The site on this BlaI/MecI/CopY family transcriptional regulator from Bacteroidota posed a problem of mixed chemistry. Its main helix exposes leucine, isoleucine and methionine side chains among charged and polar ones, so a binder had to cover greasy surface without stranding the charges beside it. The binder was a nanobody. All structures and binding effects described here were inferred by computation, and none was observed experimentally.

Target sequence: MKSSKQENNTSEPTKSELEILQVLWQYGPSTVRFVNDKLNEQKREVNYMSTQKLMLIMLDKGFVTKDASQMTHIYKAAVDENKTKGFLLDRVVDNLFNGSASSLMMQLLGNKKISPEEMEEFKELIKKIDQKS

Starting nanobody: QVQLQESGGGLVQAGGSLRLSCAASGSTSSIKAMDWDRQAPGKQRELVATITRRGSTDYADSVKGRFTISRDNAKNTVYLQMNSLKPEDTAVYYCNAVTMLGDGSLFEYWGQGTQVTVSS

Here is the predicted structure of the unmutated complex.
């Protein structure tokens, strides 16, 4: 495999960049103002100028695209939510479970009582994954 | 460490022009974007213009069409060309360099500021 996924465009999003991507994945194409308002609702006070600067850096990195055809610019996520979440899970597995996805699964199964219905859904999912391997 | 040196401020008549410069030195390879911000007396600091490493730009609405940010990558210098100046553009203008730390948070370096005064 040569180079990263797309040089510099495939670097892992930072925590702050993921927060912005989550807004864009959840609400769709949005203005900087809308994103900043959602960050302030969900996390902590975030300066509007900081959100503006970070979203422009994210455009440069290829994490978002910008539609500048109207006076108010609209940003849209340009990286796949499921693939990005997959990378996050791999990071958690590597950093907290010593590379063992089964250890992560055992931790999840052990944290709370799992209903019989949830257990059956989980078993069916495992069968699905196994058949596709 | 990043060091920033602004120049080009001064007194100008309304309708006139000024060009601000900001030269960056030190650990300049870590810079992701450079900005011009301004602060008028009694007002909050506001972003005026920004330019990223790859040349993407953005401007405050109040300066669109009158101000242009540009960059000379070889000199690690950004410029702000200010045309059709108005008295409300009177402010201290600060150069800012945005870097990204290893944990992904932004860290900003600021210049000393340069005064721009637009007389009517």
């Amino acid at each position: 495999m040569k180079s990263s996924k797309q040089e510099n465009n495939t670097s892992e999003p930072t925590k702050s960049e993921l927060e912005i991507l989550q807004v864009l994945w959840q609400y769709g194409p949005s203005t900087v103002r809308f994103v900043n308002d959602k960050l302030n609702e969900q996390k902590r006070e975030v300066n509007y100028m900081s959100t503006q600067k970070l979203m422009l850096i994210m455009l440069d990195k290829g994490f978002v695209t910008k539609d500048a055809s109207q006076m108010t610019h609209i940003y849209k996520a340009a990286v796949d939510e499921n693939k990005t979440k997959g990378f996050l899970l791999d990071r958690v597995v590597d950093n907290l479970f010593n590379g063992s996805a089964s250890s992560l699964m055992m931790q999840l199964l052990g944290n709370k009582k799992i209903s019989p219905e949830e257990m059956e859904e989980f078993k069916e999912l495992i069968k699905k994954i196994d058949q596709k391997s | 460490q990043v060091q920033l040196q602004e120049s080009g401020g001064g007194l100008v008549q309304a309708g006139g022009s000024l060009r601000l410069s900001c030269a960056a030195s030190g650990s300049t390879s870590s810079i992701k974007a450079m900005d011009w911000d301004r602060q008028a007396p009694g007002k909050q600091r506001e972003l005026v213009a920004t330019i990223t490493r790859r040349g993407s730009t953005d401007y405050a609405d109040s300066v669109k069409g009158r101000f242009t940010i540009s960059r000379d990558n070889a000199k690690n210098t950004v410029y702000l060309q200010m045309n059709s100046l108005k008295p409300e553009d009177t402010a201290v203008y600060y150069c800012n360099a945005v870097t990204m730390l290893g944990d992904g948070s932004l860290f900003e370096y600021w210049g000393q500021g340069t005064q721009v005064t637009v007389s009517s």

Numbering runs sequentially along each chain and follows no antibody scheme. In the starting model, the nanobody's CDR1 lay against target Ile57 and CDR2 against target Leu56 and Asp60, while binder Asp35, Asp37 and Glu108 formed salt bridges with target Lys53. Each trial mutated the baseline, the best nanobody up to that point.

## Trial 1: Positions 32 and 106

Lys32→Ile in CDR1 and Leu106→Ile in CDR3 were together predicted to diminish binding. Lys32 had rested on target Ile57 and Leu106 on target Leu54, but the variant could not be placed reliably. Branching near the backbone may have suited these spots poorly, though either mutation could have been responsible.

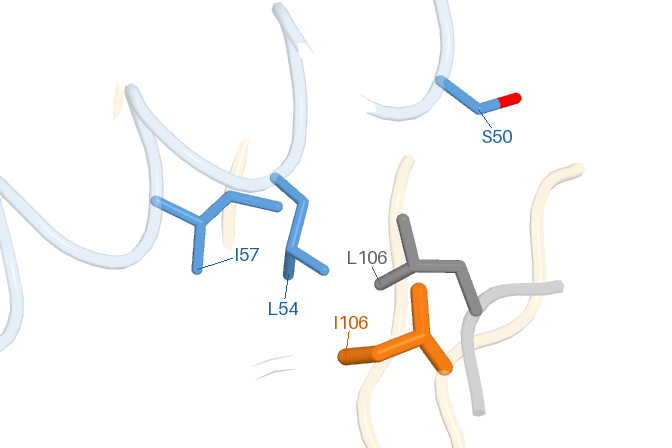
Leu106→Ile near target Ser50, Leu54 and Ile57, with the old side chain gray, the new one orange and target residues blue. Only one of the repeated predictions is pictured each time, with dashes for its possible hydrogen bonds; a bond that most other predictions lack is treated as absent in the text.

## Trial 2: Positions 58 and 104

The predicted effect of Asp58→Phe in CDR2 with Gly104→Gln in CDR3 was negative. Asp58 had hydrogen-bonded to target Gln52, which phenylalanine's ring cannot do, and Gly104 had only grazed target Thr14. With no dependable model of the complex, the cause remained open.

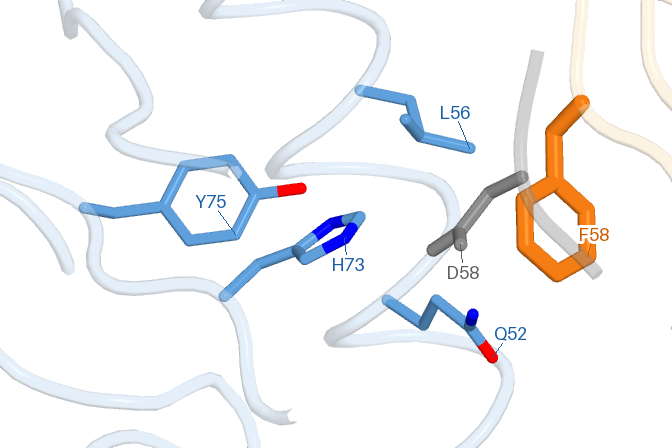
Asp58→Phe beside target Gln52, Leu56, His73 and Tyr75.

## Trial 3: Position 56

With Ser56→Pro in CDR2, the nanobody was predicted to bind more weakly. The serine had lain against target Leu56, and no clear binding arrangement emerged for the variant. Proline removes a backbone NH and restricts the chain, so it may have distorted the loop.

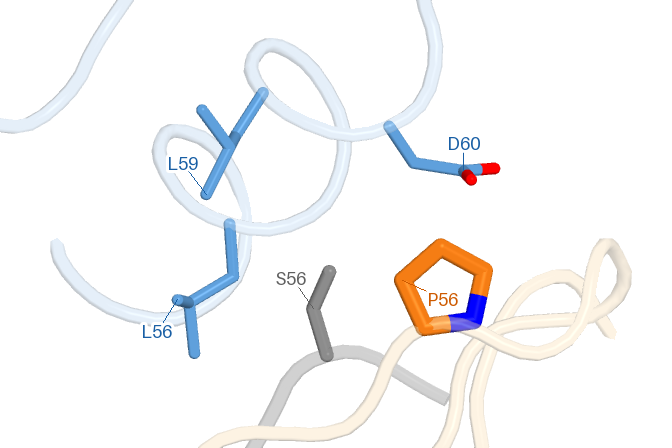
Ser56→Pro near target Leu56, Leu59 and Asp60.

## Trial 4: Position 58

Asp58→Ser was computed to be unfavorable. The hydrogen bond to target Gln52 gave way to an uncertain placement of the whole nanobody. Since serine is still polar, this suggested that the position needed the reach or charge of a carboxylate.

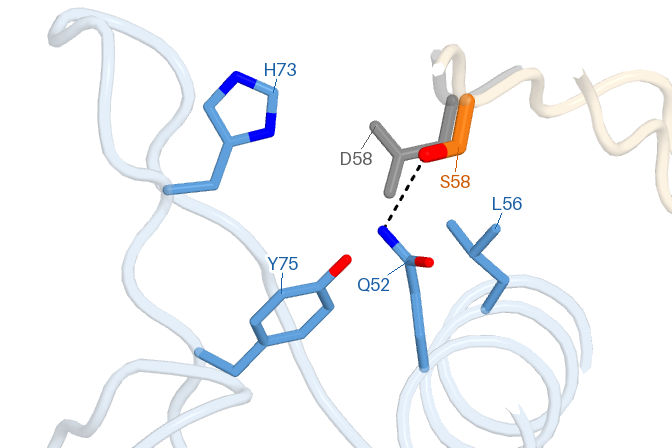
Asp58→Ser with target Gln52, Leu56, His73 and Tyr75.

## Trial 5: Positions 100 and 108

Met100→Glu and Glu108→Asp, both in CDR3, left predicted binding about the same. Met100 had packed against target Thr14 and Lys61. Glutamate made a salt bridge with that lysine but also brought its charge close to target Glu17. The shorter Asp108 scarcely reached target Lys53, and binder Asp37 lost its bridge to Lys53 too. Gains and losses may have cancelled, and the starting design remained the baseline.

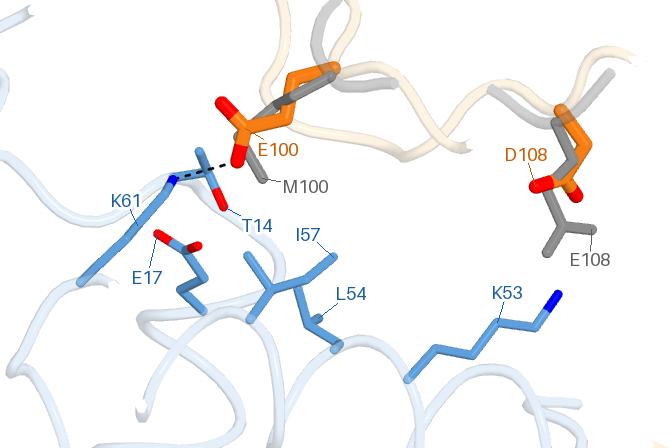
Met100→Glu and Glu108→Asp among target Thr14, Glu17, Lys53 and Lys61.

## Trial 6: Position 100

Met100→Gln was predicted to boost binding. In place of methionine's packing, the amide hydrogen-bonded to both target Glu17 and Lys61. A neutral group that both donates and accepts hydrogen bonds plausibly suited these opposite charges, with none of glutamate's repulsion. Nearby, binder Asp103 and Ser105 gained backbone hydrogen bonds with target Ser16. This variant became the baseline.

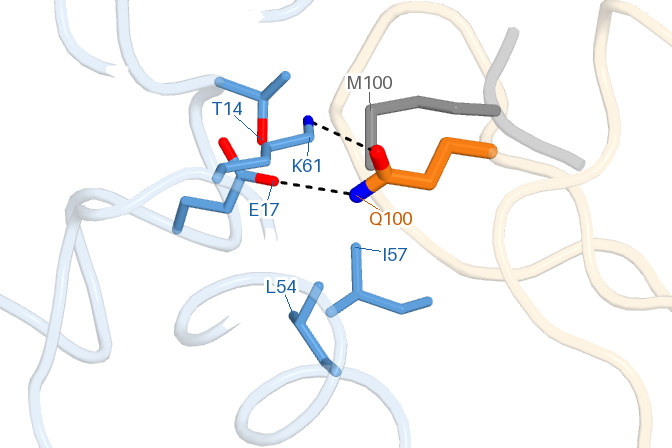
Met100→Gln near target Thr14, Glu17 and Lys61.

## Trial 7: Positions 32 and 106

Lys32→Arg combined with Leu106→Met was predicted to diminish binding sharply. The baseline had Lys32 on target Ile57 and Leu106 against target Ser50, Lys53 and Leu54, whereas the variant found no convincing fit. Both mutations preserved general chemistry, hinting that shape mattered at one or both positions.

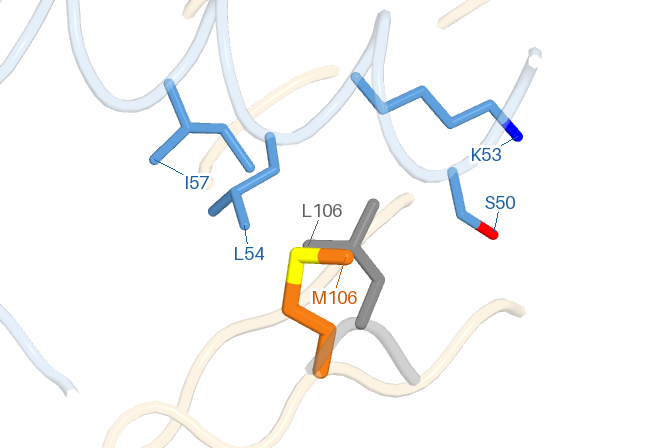
Leu106→Met beside target Ser50, Lys53, Leu54 and Ile57.

## Trial 8: Position 100

For Gln100→Thr, the predicted effect was negative. Threonine kept no persistent contact with the target, probably being too short to reach Glu17 and Lys61 there. Binder Asp103 also lost its backbone hydrogen bonds with target Lys15 and Ser16, suggesting that glutamine had helped position the loop.

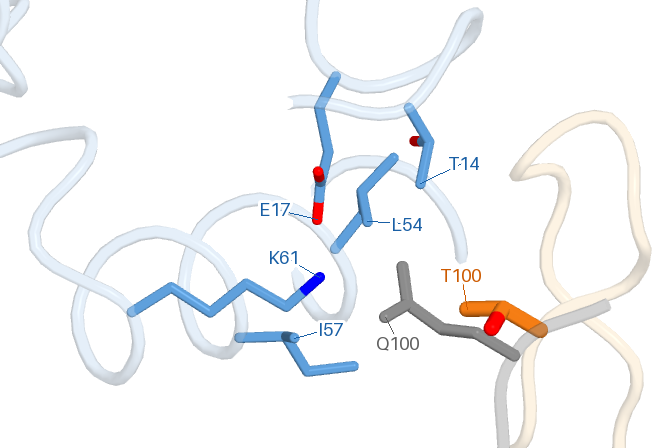
Gln100→Thr near target Thr14, Glu17 and Lys61.

## Trial 9: Positions 105 and 108

A variant carrying Ser105→Thr and Glu108→Asp in CDR3 was predicted to bind more weakly. The backbone hydrogen bond from position 105 to target Ser16 faded to a glancing contact, as did the salt bridge from position 108 to target Lys53. Binder Asp103 let go of target Lys15 and Ser16. New packing of binder Leu106 on target Ile57 apparently did not compensate.

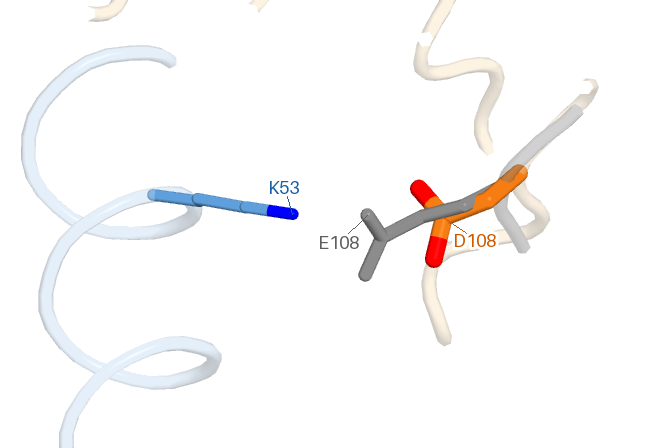
Glu108→Asp beside target Lys53.

## Trial 10: Position 104

Gly104→Gln on its own was computed to be strongly unfavorable. Glycine had only brushed target Thr14, Ser16 and Leu54, yet its replacement left the complex without a credible model. Lost contacts hardly explained this. The loop may have needed glycine's backbone freedom or lacked room for a side chain.

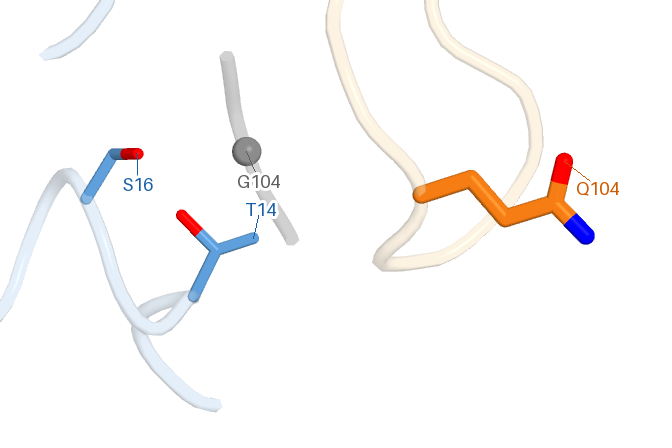
Gly104→Gln near target Thr14 and Ser16, with the variant laid onto the earlier design's pose.

## Trial 11: Positions 32 and 35

With Lys32→His and Asp35→Tyr in CDR1, the nanobody was predicted to bind far more weakly. Lys32 had contacted target Ile57, and Asp35 had packed and paired with target Lys53. The variant's position was unresolved. Tyrosine could have crowded that lysine, but its effect could not be separated from histidine's.

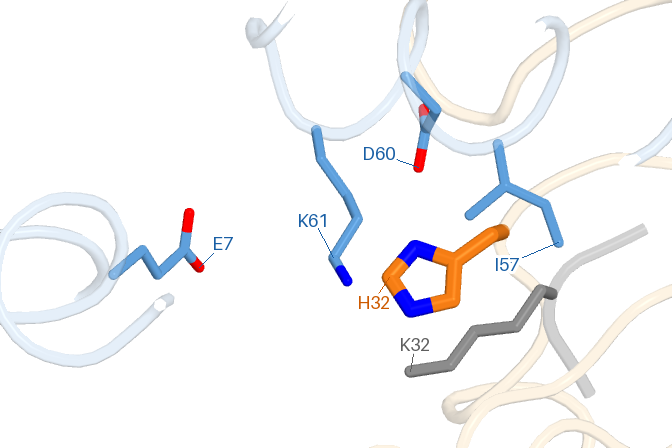
Lys32→His near target Ile57, Asp60 and Lys61.

## Trial 12: Position 58

Asp58→Glu made no appreciable difference to predicted binding. The longer side chain traded the hydrogen bond with target Gln52 for packing on target Leu56, a salt bridge with target Lys66 and a hydrogen bond to target His73. These contacts did not explain the absence of a gain. The baseline kept Asp58.

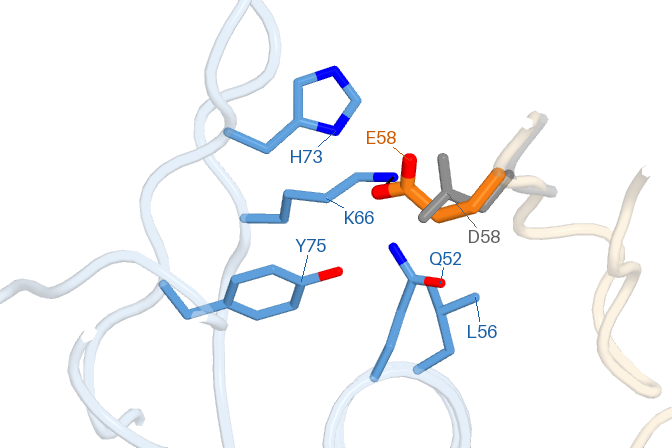
Asp58→Glu among target Gln52, Leu56, Lys66, His73 and Tyr75.

## Trial 13: Positions 100 and 108

Gln100→Val together with Glu108→Asp was computed to be unfavorable, and the complex could not be modelled with confidence. Valine could not reproduce glutamine's hydrogen bonds to target Glu17 and Lys61, while aspartate had previously fallen short of target Lys53. Either change might have contributed.

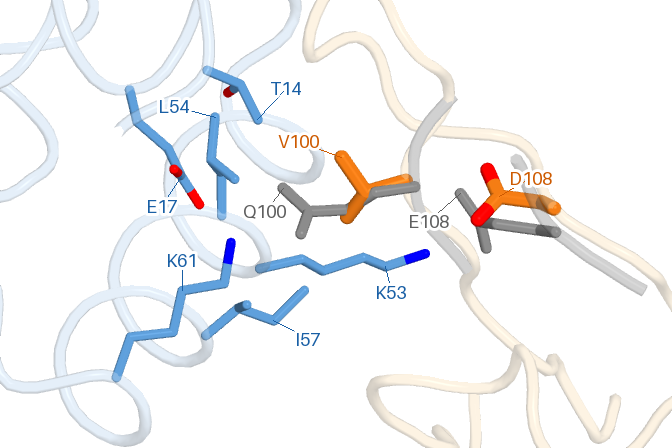
Gln100→Val and Glu108→Asp with target Glu17, Lys53 and Lys61.

## Trial 14: Position 56

The nanobody bearing Ser56→Asn was predicted to bind more tightly. Asparagine retained serine's contact with target Leu56, extended the packing to target Leu59 and hydrogen-bonded to target Asp60. Its greater reach and amide donor seemed to suit this boundary between greasy and acidic surface. The mutation joined Gln100 in the baseline.

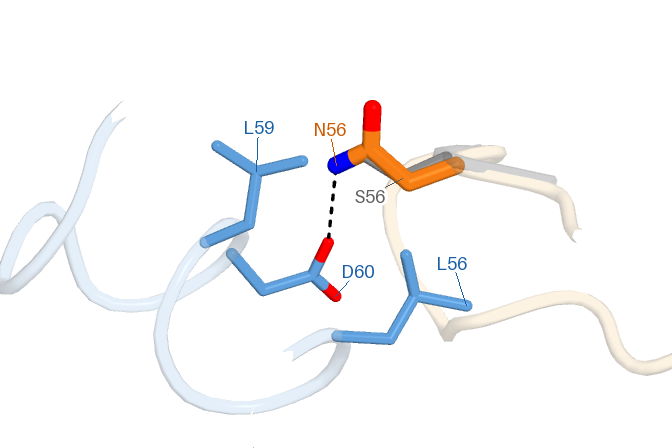
Ser56→Asn against target Leu56, Leu59 and Asp60.

## Trial 15: Positions 35 and 58

Asp35→Ser with Asp58→Glu was predicted to boost binding, and both were kept. Ser35 replaced the salt bridge to target Lys53 with a hydrogen bond, and binder Asn96 also bonded to that lysine. Glu58 packed on target Gln52, Leu56 and His73, formed a salt bridge with target Lys66 and hydrogen-bonded to target His73 and Tyr75. Binder Thr50 took over the bond to target Gln52, and binder Lys64 bonded to the backbone of target Met71.

Serine may have eased the crowding of negative charge around target Lys53. However, it was never tried alone, and glutamate had been neutral on a baseline lacking Asn56, so the gain could be credited only to the pair.

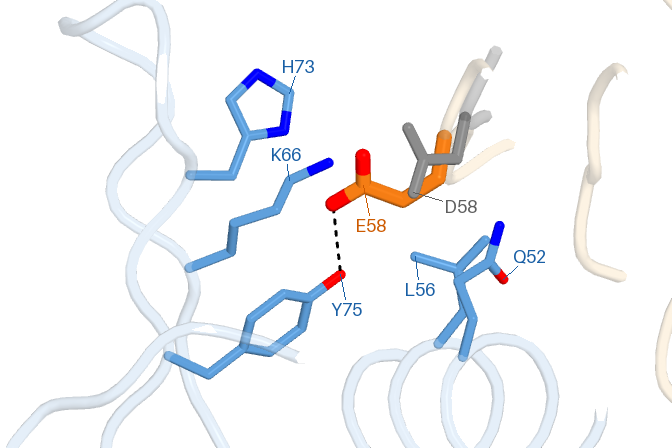
Asp58→Glu with target Gln52, Leu56, Lys66, His73 and Tyr75.

## What the predictions favored

The best design overall carried Asp35→Ser, Ser56→Asn, Asp58→Glu and Met100→Gln. It had a confidently modelled interface and was predicted to bind far more tightly than the starting nanobody.

Final nanobody: QVQLQESGGGLVQAGGSLRLSCAASGSTSSIKAMSWDRQAPGKQRELVATITRRGNTEYADSVKGRFTISRDNAKNTVYLQMNSLKPEDTAVYYCNAVTQLGDGSLFEYWGQGTQVTVSS

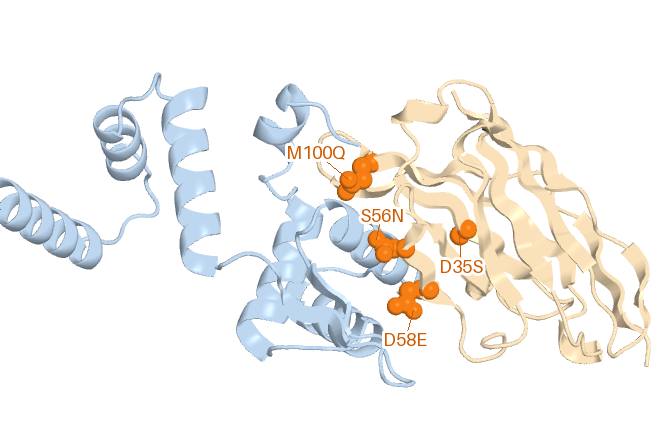
The final complex, with the target pale blue, the binder pale orange and side chains that differ from the start shown as orange spheres.

The predictions favored polar side chains of the right length around a packed helix face. Binder position 100 did best with a long, neutral amide between target Glu17 and Lys61, and position 56 with asparagine covering target Leu56 and Leu59 while bonding to Asp60. Position 58 favored a carboxylate, finally a glutamate reaching target Lys66, His73 and Tyr75. Target Lys53 was met by acidic binder Asp37 and Glu108, supported by neutral Ser35 and Asn96.

Binder Lys32 on target Ile57 and binder Leu106 on target Leu54 appeared worth keeping, though neither was mutated alone. The predictions argued against proline at binder position 56, serine at 58, short branched side chains at 100 and replacing Gly104 with glutamine. More tentatively, since it always came with another mutation, they discouraged shortening Glu108 so that it could no longer pair with target Lys53.